Varying a minibinder against ribosomal protein uL22

A phenylalanine on a helix, close to a positively charged loop, marks this site on large ribosomal subunit protein uL22 from Anaplasma marginale. The binder is a helical protein of 91 residues. All structures and binding changes here are computed predictions, not measurements.

Target sequence: MTTVISARVSGLRSTPSKLNLVADLIRGQDVSTAVMYLKFCRKKAAFLVGKVLKSAVANARANYDVDLDSLYVKEVLVGKSFTLRRVRPRARGRACRIRKRYGSVVIRLLKR

Starting binder: SRQLRLFMFLMAEGALEEVEEESPEELYKIIKEEYGFIKYLLEQHPDDEAVQIAAEYLKKALEKADGKEMSDEAIEVVKEGSRKVIRVAQQ

Predicted complex (target, then binder):
């Protein structure tokens, strides 16, 4: 019997490419190692992915009697969430269009 | 490994951002914790050039700290060391 624990978060304030770069750090890693890499990777995207990983761990603790040392990151799926288009005032009345991109992350943990 | 190389690159890029954004006190706390982890990585990967460079500059930066604050000299050590790690990690 294979236990799969997952967590999904959308609307993360980072581009999918930045989230995926950070996801590459933890794909295939033991959960404890992944937590440390994300903690000390000093990028905003790493903080965001770290929160998703913590959610997956919390799900593991809540729904299963699973030893965290036995879990590893099977998959990290990164996708687009949405893009906000904004107009930001500039000096002397000119406007500058800004695109705020959001991504989504799904983390799946398996027991070794 | 590729994941270690990627981590070292991202950590060093983040350090360059943090020296511009964080107070000297907060930066000291960050660098001290990071040095602890980098020493662990050096034990696991003693021959990795990026890890060796990071361990050296983090130690030097902490030695140049003024109490529990990063001095201007310590900040320059972090900047120089981080740039060197980035160059090595991109090879």

Each design mutates the reference, meaning the best binder so far, and its mutations carry forward only if it becomes the new reference.

The first design is p.Gln3Phe + p.Glu18Gln, both in helix 1. Binder Gln3 hydrogen-bonds to target Gln29 and the backbone of Asp24, Leu25 and Arg27, while binder Glu18 forms a salt bridge with target Arg42. Flag on this pair: a large predicted affinity loss. Phe3 lies against target Tyr37 without those hydrogen bonds, and Gln18 touches Arg42 without the charge pairing. Either loss could contribute.

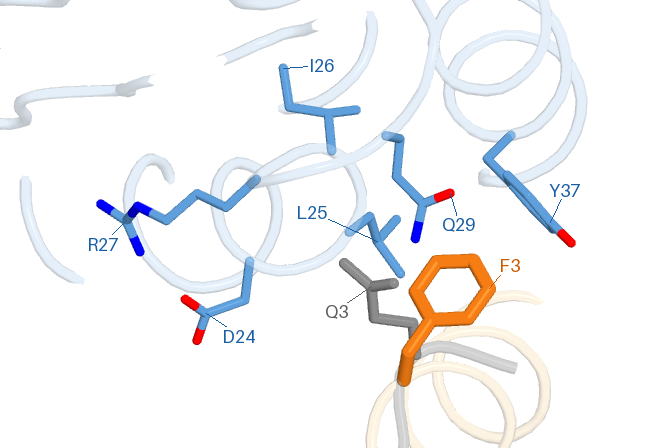
Mutation p.Gln3Phe, with the old side chain gray, the new one orange, and target residues including Asp24, Arg27, Gln29 and Tyr37 blue. The close-ups each come from a single predicted structure, whose polar contacts are dashed; some don't hold up in repeat predictions, and the text doesn't count them.

Next is p.Leu6Tyr + p.Phe37Tyr. Binder Leu6, in helix 1, rests on target Leu21, Asp24 and Leu25; binder Phe37, in helix 2, meets target Met36, Tyr37 and Phe40. Status of the pair: predicted affinity improved, making this the reference. Tyr6 adds a hydrogen bond to the target's Leu21 backbone, while binder Tyr37 keeps the same partners. This design alone cannot divide the credit.

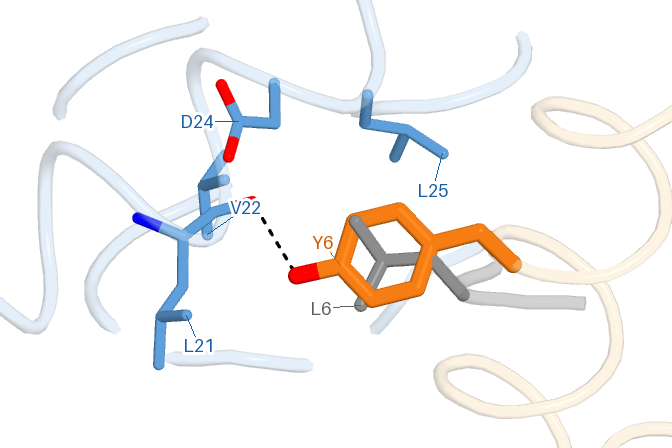
Mutation p.Leu6Tyr beside target Leu21, Asp24 and Leu25.

The mutation p.Tyr37Phe removes only the hydroxyl from the binder ring lying on target Met36, Tyr37 and Phe40. The computed call: worse. Tyrosine therefore appears to contribute here in its own right, although the contacts are unchanged and do not show why.

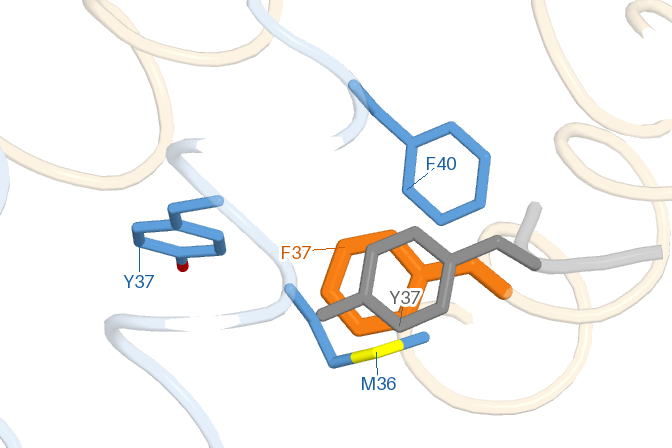
Mutation p.Tyr37Phe beside target Met36, Tyr37 and Phe40.

The design p.Glu18Leu + p.Glu34Gln replaces two binder glutamates that pair with target Arg42; Glu34, in helix 2, also touches target Phe40. Bottom line: improved binding is predicted, and this becomes the reference. Leu18 lies along Arg42, and Gln34 hydrogen-bonds to the Phe40 backbone. Binder Phe7 and Met11 gain contact with target Cys41, while Gln3 loses some hydrogen bonds. An amide can donate to a backbone carbonyl as a carboxylate cannot, and leucine may suit arginine's hydrocarbon stem, so either mutation could help.

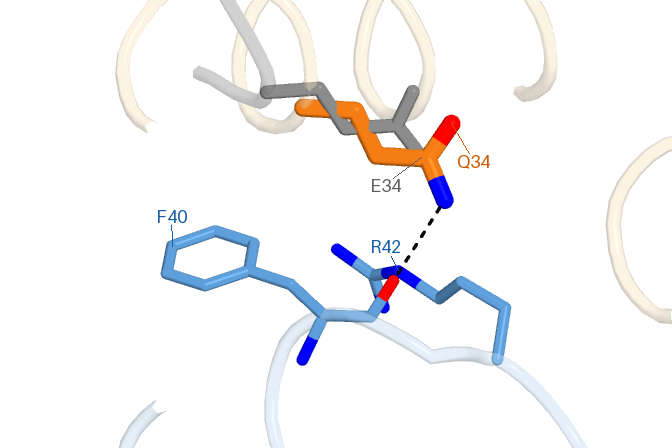
Mutation p.Glu34Gln beside target Phe40 and Arg42.

In helix 2, p.Glu33Gln neutralizes a glutamate that now forms a salt bridge with target Arg42. In this model, it appears to leave the binder no better or worse at binding. Gln33 only grazes target Phe40, suggesting that the bridge adds little.

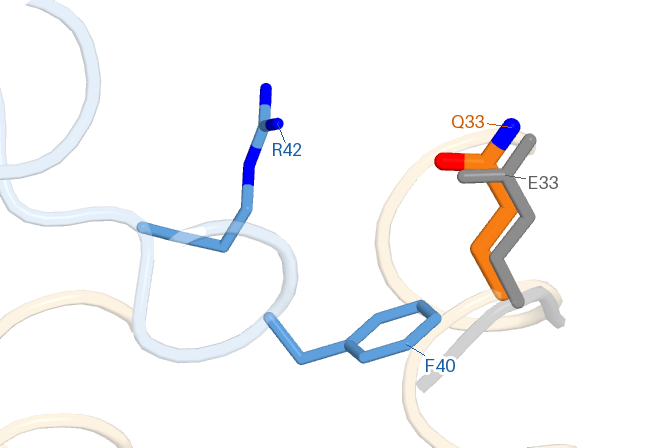
Mutation p.Glu33Gln with target Phe40 and Arg42.

In helix 1, p.Glu21Tyr replaces the salt-bridge partner of target Lys44. With this mutation, predicted binding weakens. Tyr21 finds no lasting contact, and the lost charge pair probably outweighs the hydrogen bonds that binder Gln3 regains.

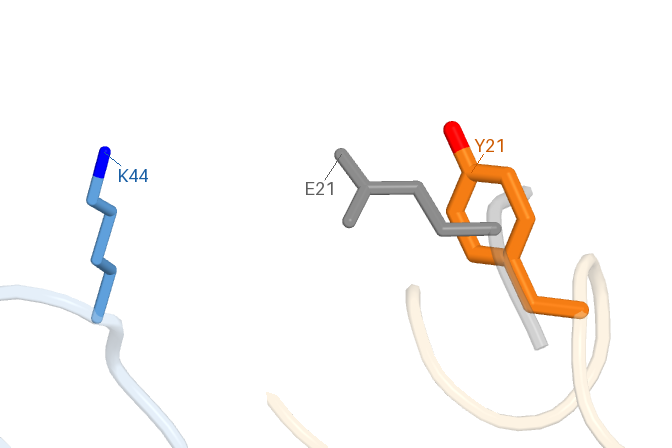
Mutation p.Glu21Tyr with target Lys44.

Now consider p.Gln3Asn + p.Gln34Met. Binder Gln3 bonds to the target's Arg27 backbone and touches Gln29, and binder Gln34 bonds to the target's Phe40 backbone. Flag on the pair: possible affinity loss, as the model ranks it worse. The shorter Asn3 bonds to the target's Leu25 backbone instead. Met34 touches Phe40 but cannot donate a hydrogen bond, a plausible cost that cannot be separated from the change at position 3.

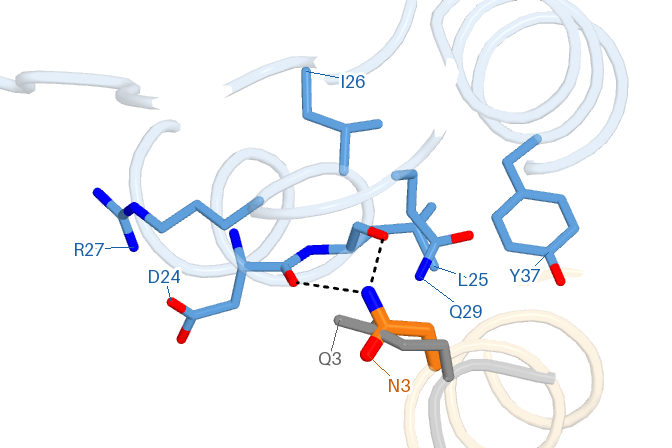
Mutation p.Gln3Asn near target Leu25, Arg27 and Gln29.

The design p.Met11Leu + p.Tyr37Leu alters binder Met11, which touches target Cys41 from helix 1, and the binder ring on target Met36, Tyr37 and Phe40. Status: predicted affinity greatly diminished versus the reference. Leu11 scarcely reaches Phe40, Leu37 misses target Tyr37, and several helix 1 contacts fall away. The leucines probably fill this surface less well than a long chain and a broad ring.

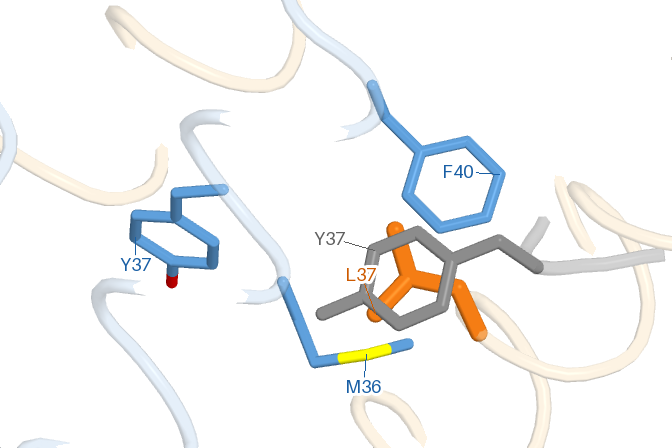
Mutation p.Tyr37Leu with target Met36, Tyr37 and Phe40.

In p.Phe7Asp + p.Leu18Phe, the binder gives up Phe7, nestled among target Leu25, Tyr37, Phe40 and Cys41, and Leu18, which lies on target Arg42. The computed call: far worse. The model cannot place this binder reliably, so its contacts are unknown. A charge in a hydrophobic patch is a likely problem, though the bulk of Phe18 may also matter.

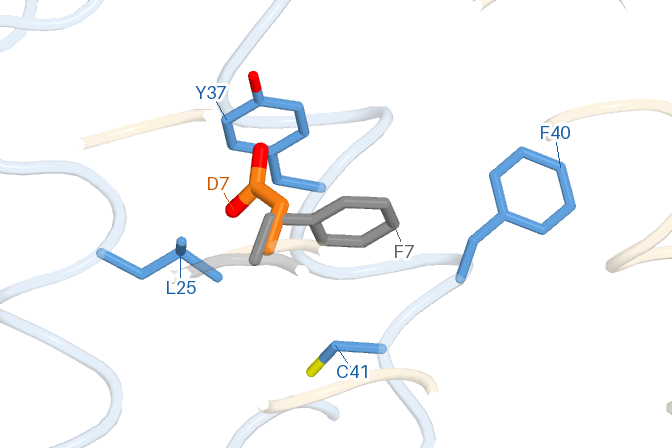
Mutation p.Phe7Asp, laid onto the reference pose, with target Leu25, Tyr37, Phe40 and Cys41.

The mutation p.Ile30Gln makes a polar residue of a helix 2 isoleucine that leans on target Arg42. Bottom line: predicted binding is essentially unaffected. Gln30 only brushes Arg42 and some helix 1 contacts shift, so the isoleucine's packing seems dispensable.

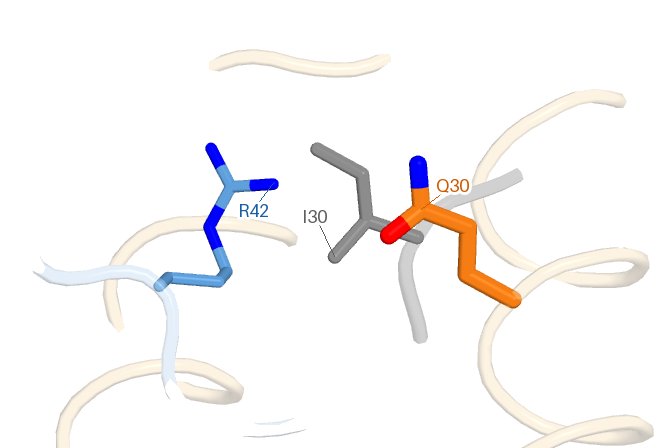
Mutation p.Ile30Gln near target Arg42.

Next, p.Ala15Leu enlarges a helix 1 residue with no consistent target contact. In this model, it appears to leave the binder better at binding, and the design becomes the reference. Leu15 itself hardly meets target Arg42. Among other shifts, binder Glu33 gains a salt bridge with target Lys39 and binder Gln34 settles against target Phe40, so the benefit may be indirect.

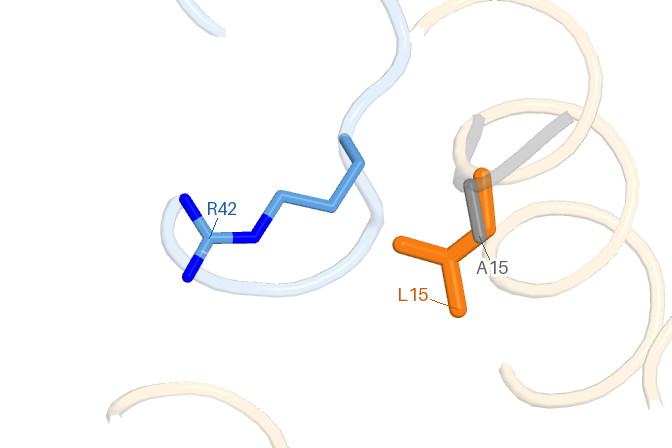
Mutation p.Ala15Leu near target Arg42.

The design p.Tyr6Arg + p.Leu15Ile changes that leucine near target Arg42 along with binder Tyr6, which bonds to the target's Leu21 backbone and touches Asp24 and Leu25. With this pair, predicted binding holds steady. Arg6 keeps only the Leu25 contact, and Ile15 still grazes Arg42. The tyrosine's hydrogen bond seems inessential, unless the two mutations offset each other.

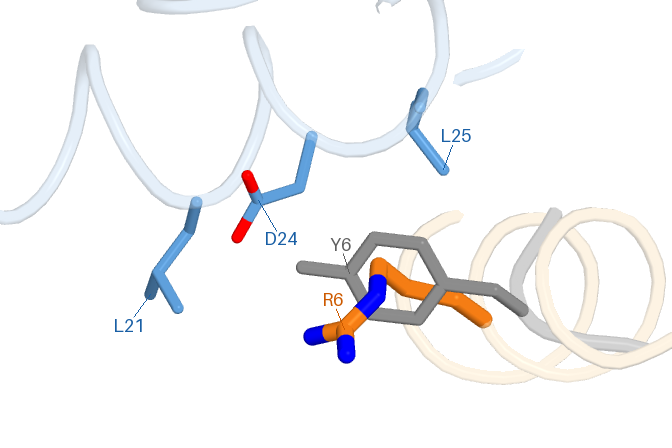
Mutation p.Tyr6Arg with target Leu21, Asp24 and Leu25.

The mutation p.Gln34Asp replaces a binder amide that lies against target Phe40 and Arg42, hydrogen-bonding to Arg42 and to the Phe40 backbone. Flag on p.Gln34Asp: a predicted affinity loss. Asp34 forms a salt bridge with Arg42 but leaves Phe40. As with the earlier glutamate, charge pairing seems a poor substitute for the backbone hydrogen bond.

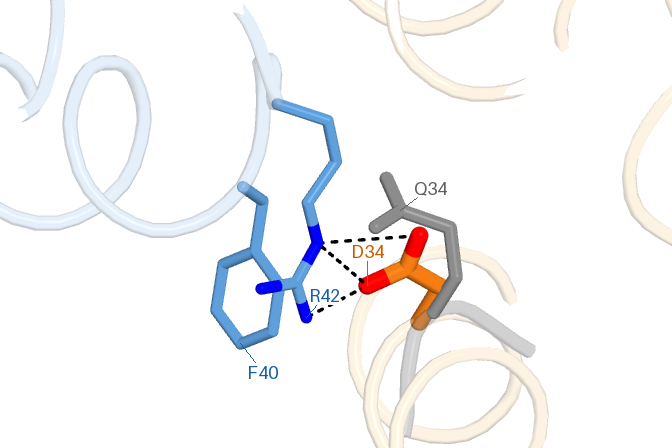
Mutation p.Gln34Asp beside target Phe40 and Arg42.

In helix 4, p.Val77Ile enlarges a residue that has no regular contact with the target. Status: predicted affinity retained from the reference. Ile77 also stays off the interface, which probably explains the result.

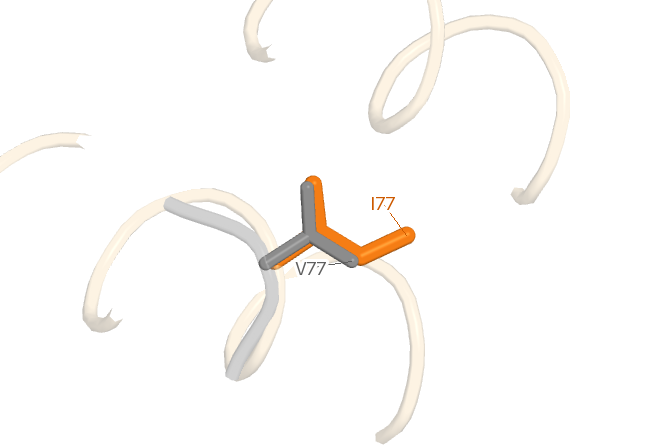
Mutation p.Val77Ile, with no target residue close enough to draw.

The design p.Glu17Gln + p.Gln34Asp changes binder Glu17, a helix 1 salt-bridge partner of target Lys43, and the amide bonded to target Phe40 and Arg42. The computed call: far worse. Asp34 again pairs with Arg42, Gln17 loses touch with the target, and binder Glu21 parts from target Lys44. The drop exceeds that of p.Gln34Asp alone, suggesting that the charge at position 17 matters, at least in this combination.

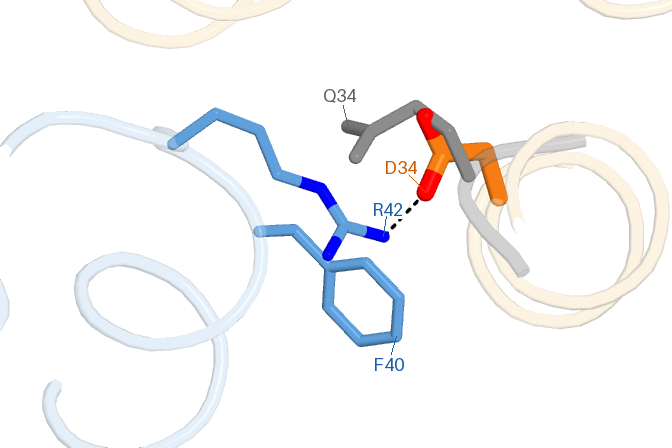
Mutation p.Gln34Asp in the paired design, with target Phe40 and Arg42.

In p.Phe7Ile + p.Gly14Gln, both mutations fall in helix 1. Binder Phe7 contacts target Leu25, Tyr37, Phe40 and Cys41, while Gly14 skims target Cys41, Arg42 and Lys43. Bottom line: much poorer predicted binding. Ile7 misses Cys41, and although Gln14 bonds to the Arg42 backbone, binder Glu13 and Glu17 both lose their bridges to Lys43. The smaller isoleucine may underfill its patch, or the glutamine may crowd the loop.

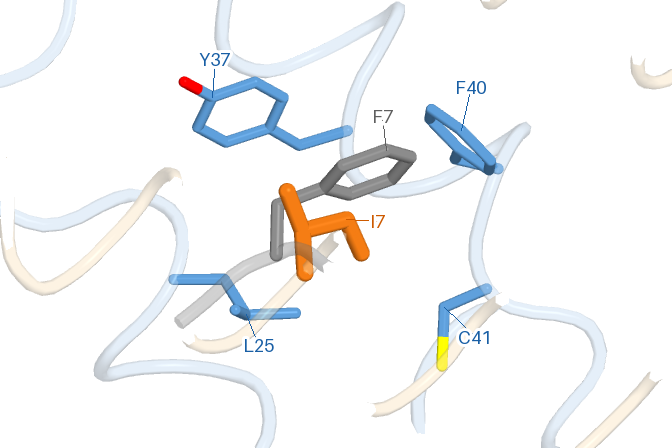
Mutation p.Phe7Ile among target Leu25, Tyr37, Phe40 and Cys41.

The best design overall carries p.Leu6Tyr + p.Ala15Leu + p.Glu18Leu + p.Glu34Gln + p.Phe37Tyr. It ranks far above the start in predicted binding, and its interface is modelled with confidence.

Final binder: SRQLRYFMFLMAEGLLELVEEESPEELYKIIKEQYGYIKYLLEQHPDDEAVQIAAEYLKKALEKADGKEMSDEAIEVVKEGSRKVIRVAQQ

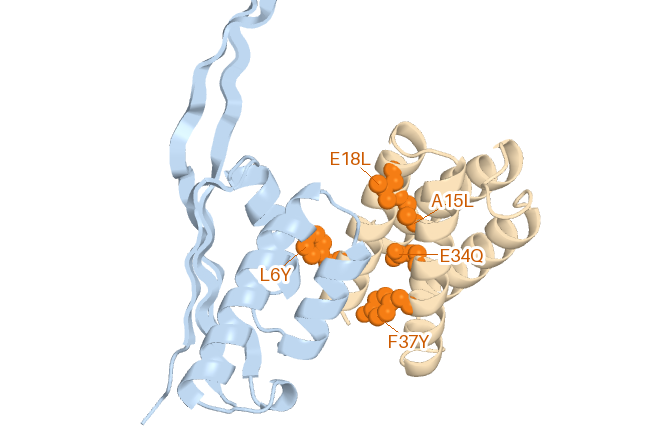
The final complex, with the target pale blue, the binder pale orange, and side chains that differ from the start as orange spheres.

Against this target, the predictions favor aromatic rings around target Phe40: phenylalanine at binder position 7 and tyrosine at 37, with Met11 alongside. They favor glutamines at binder positions 3 and 34 to reach the target backbone, and glutamates at 17 and 21 to meet target Lys43 and Lys44. Near target Arg42, leucine suits position 15 and is compatible with 18. The evidence for positions 3, 7, 11, 14 and 18 comes only from paired mutations and is less certain, while positions 6, 30, 33 and 77 appear to tolerate the changes tried. The predictions argue against an acid at 34 and against removing the acids at 17 and 21, and more tentatively against giving up either ring or adding bulk at Gly14.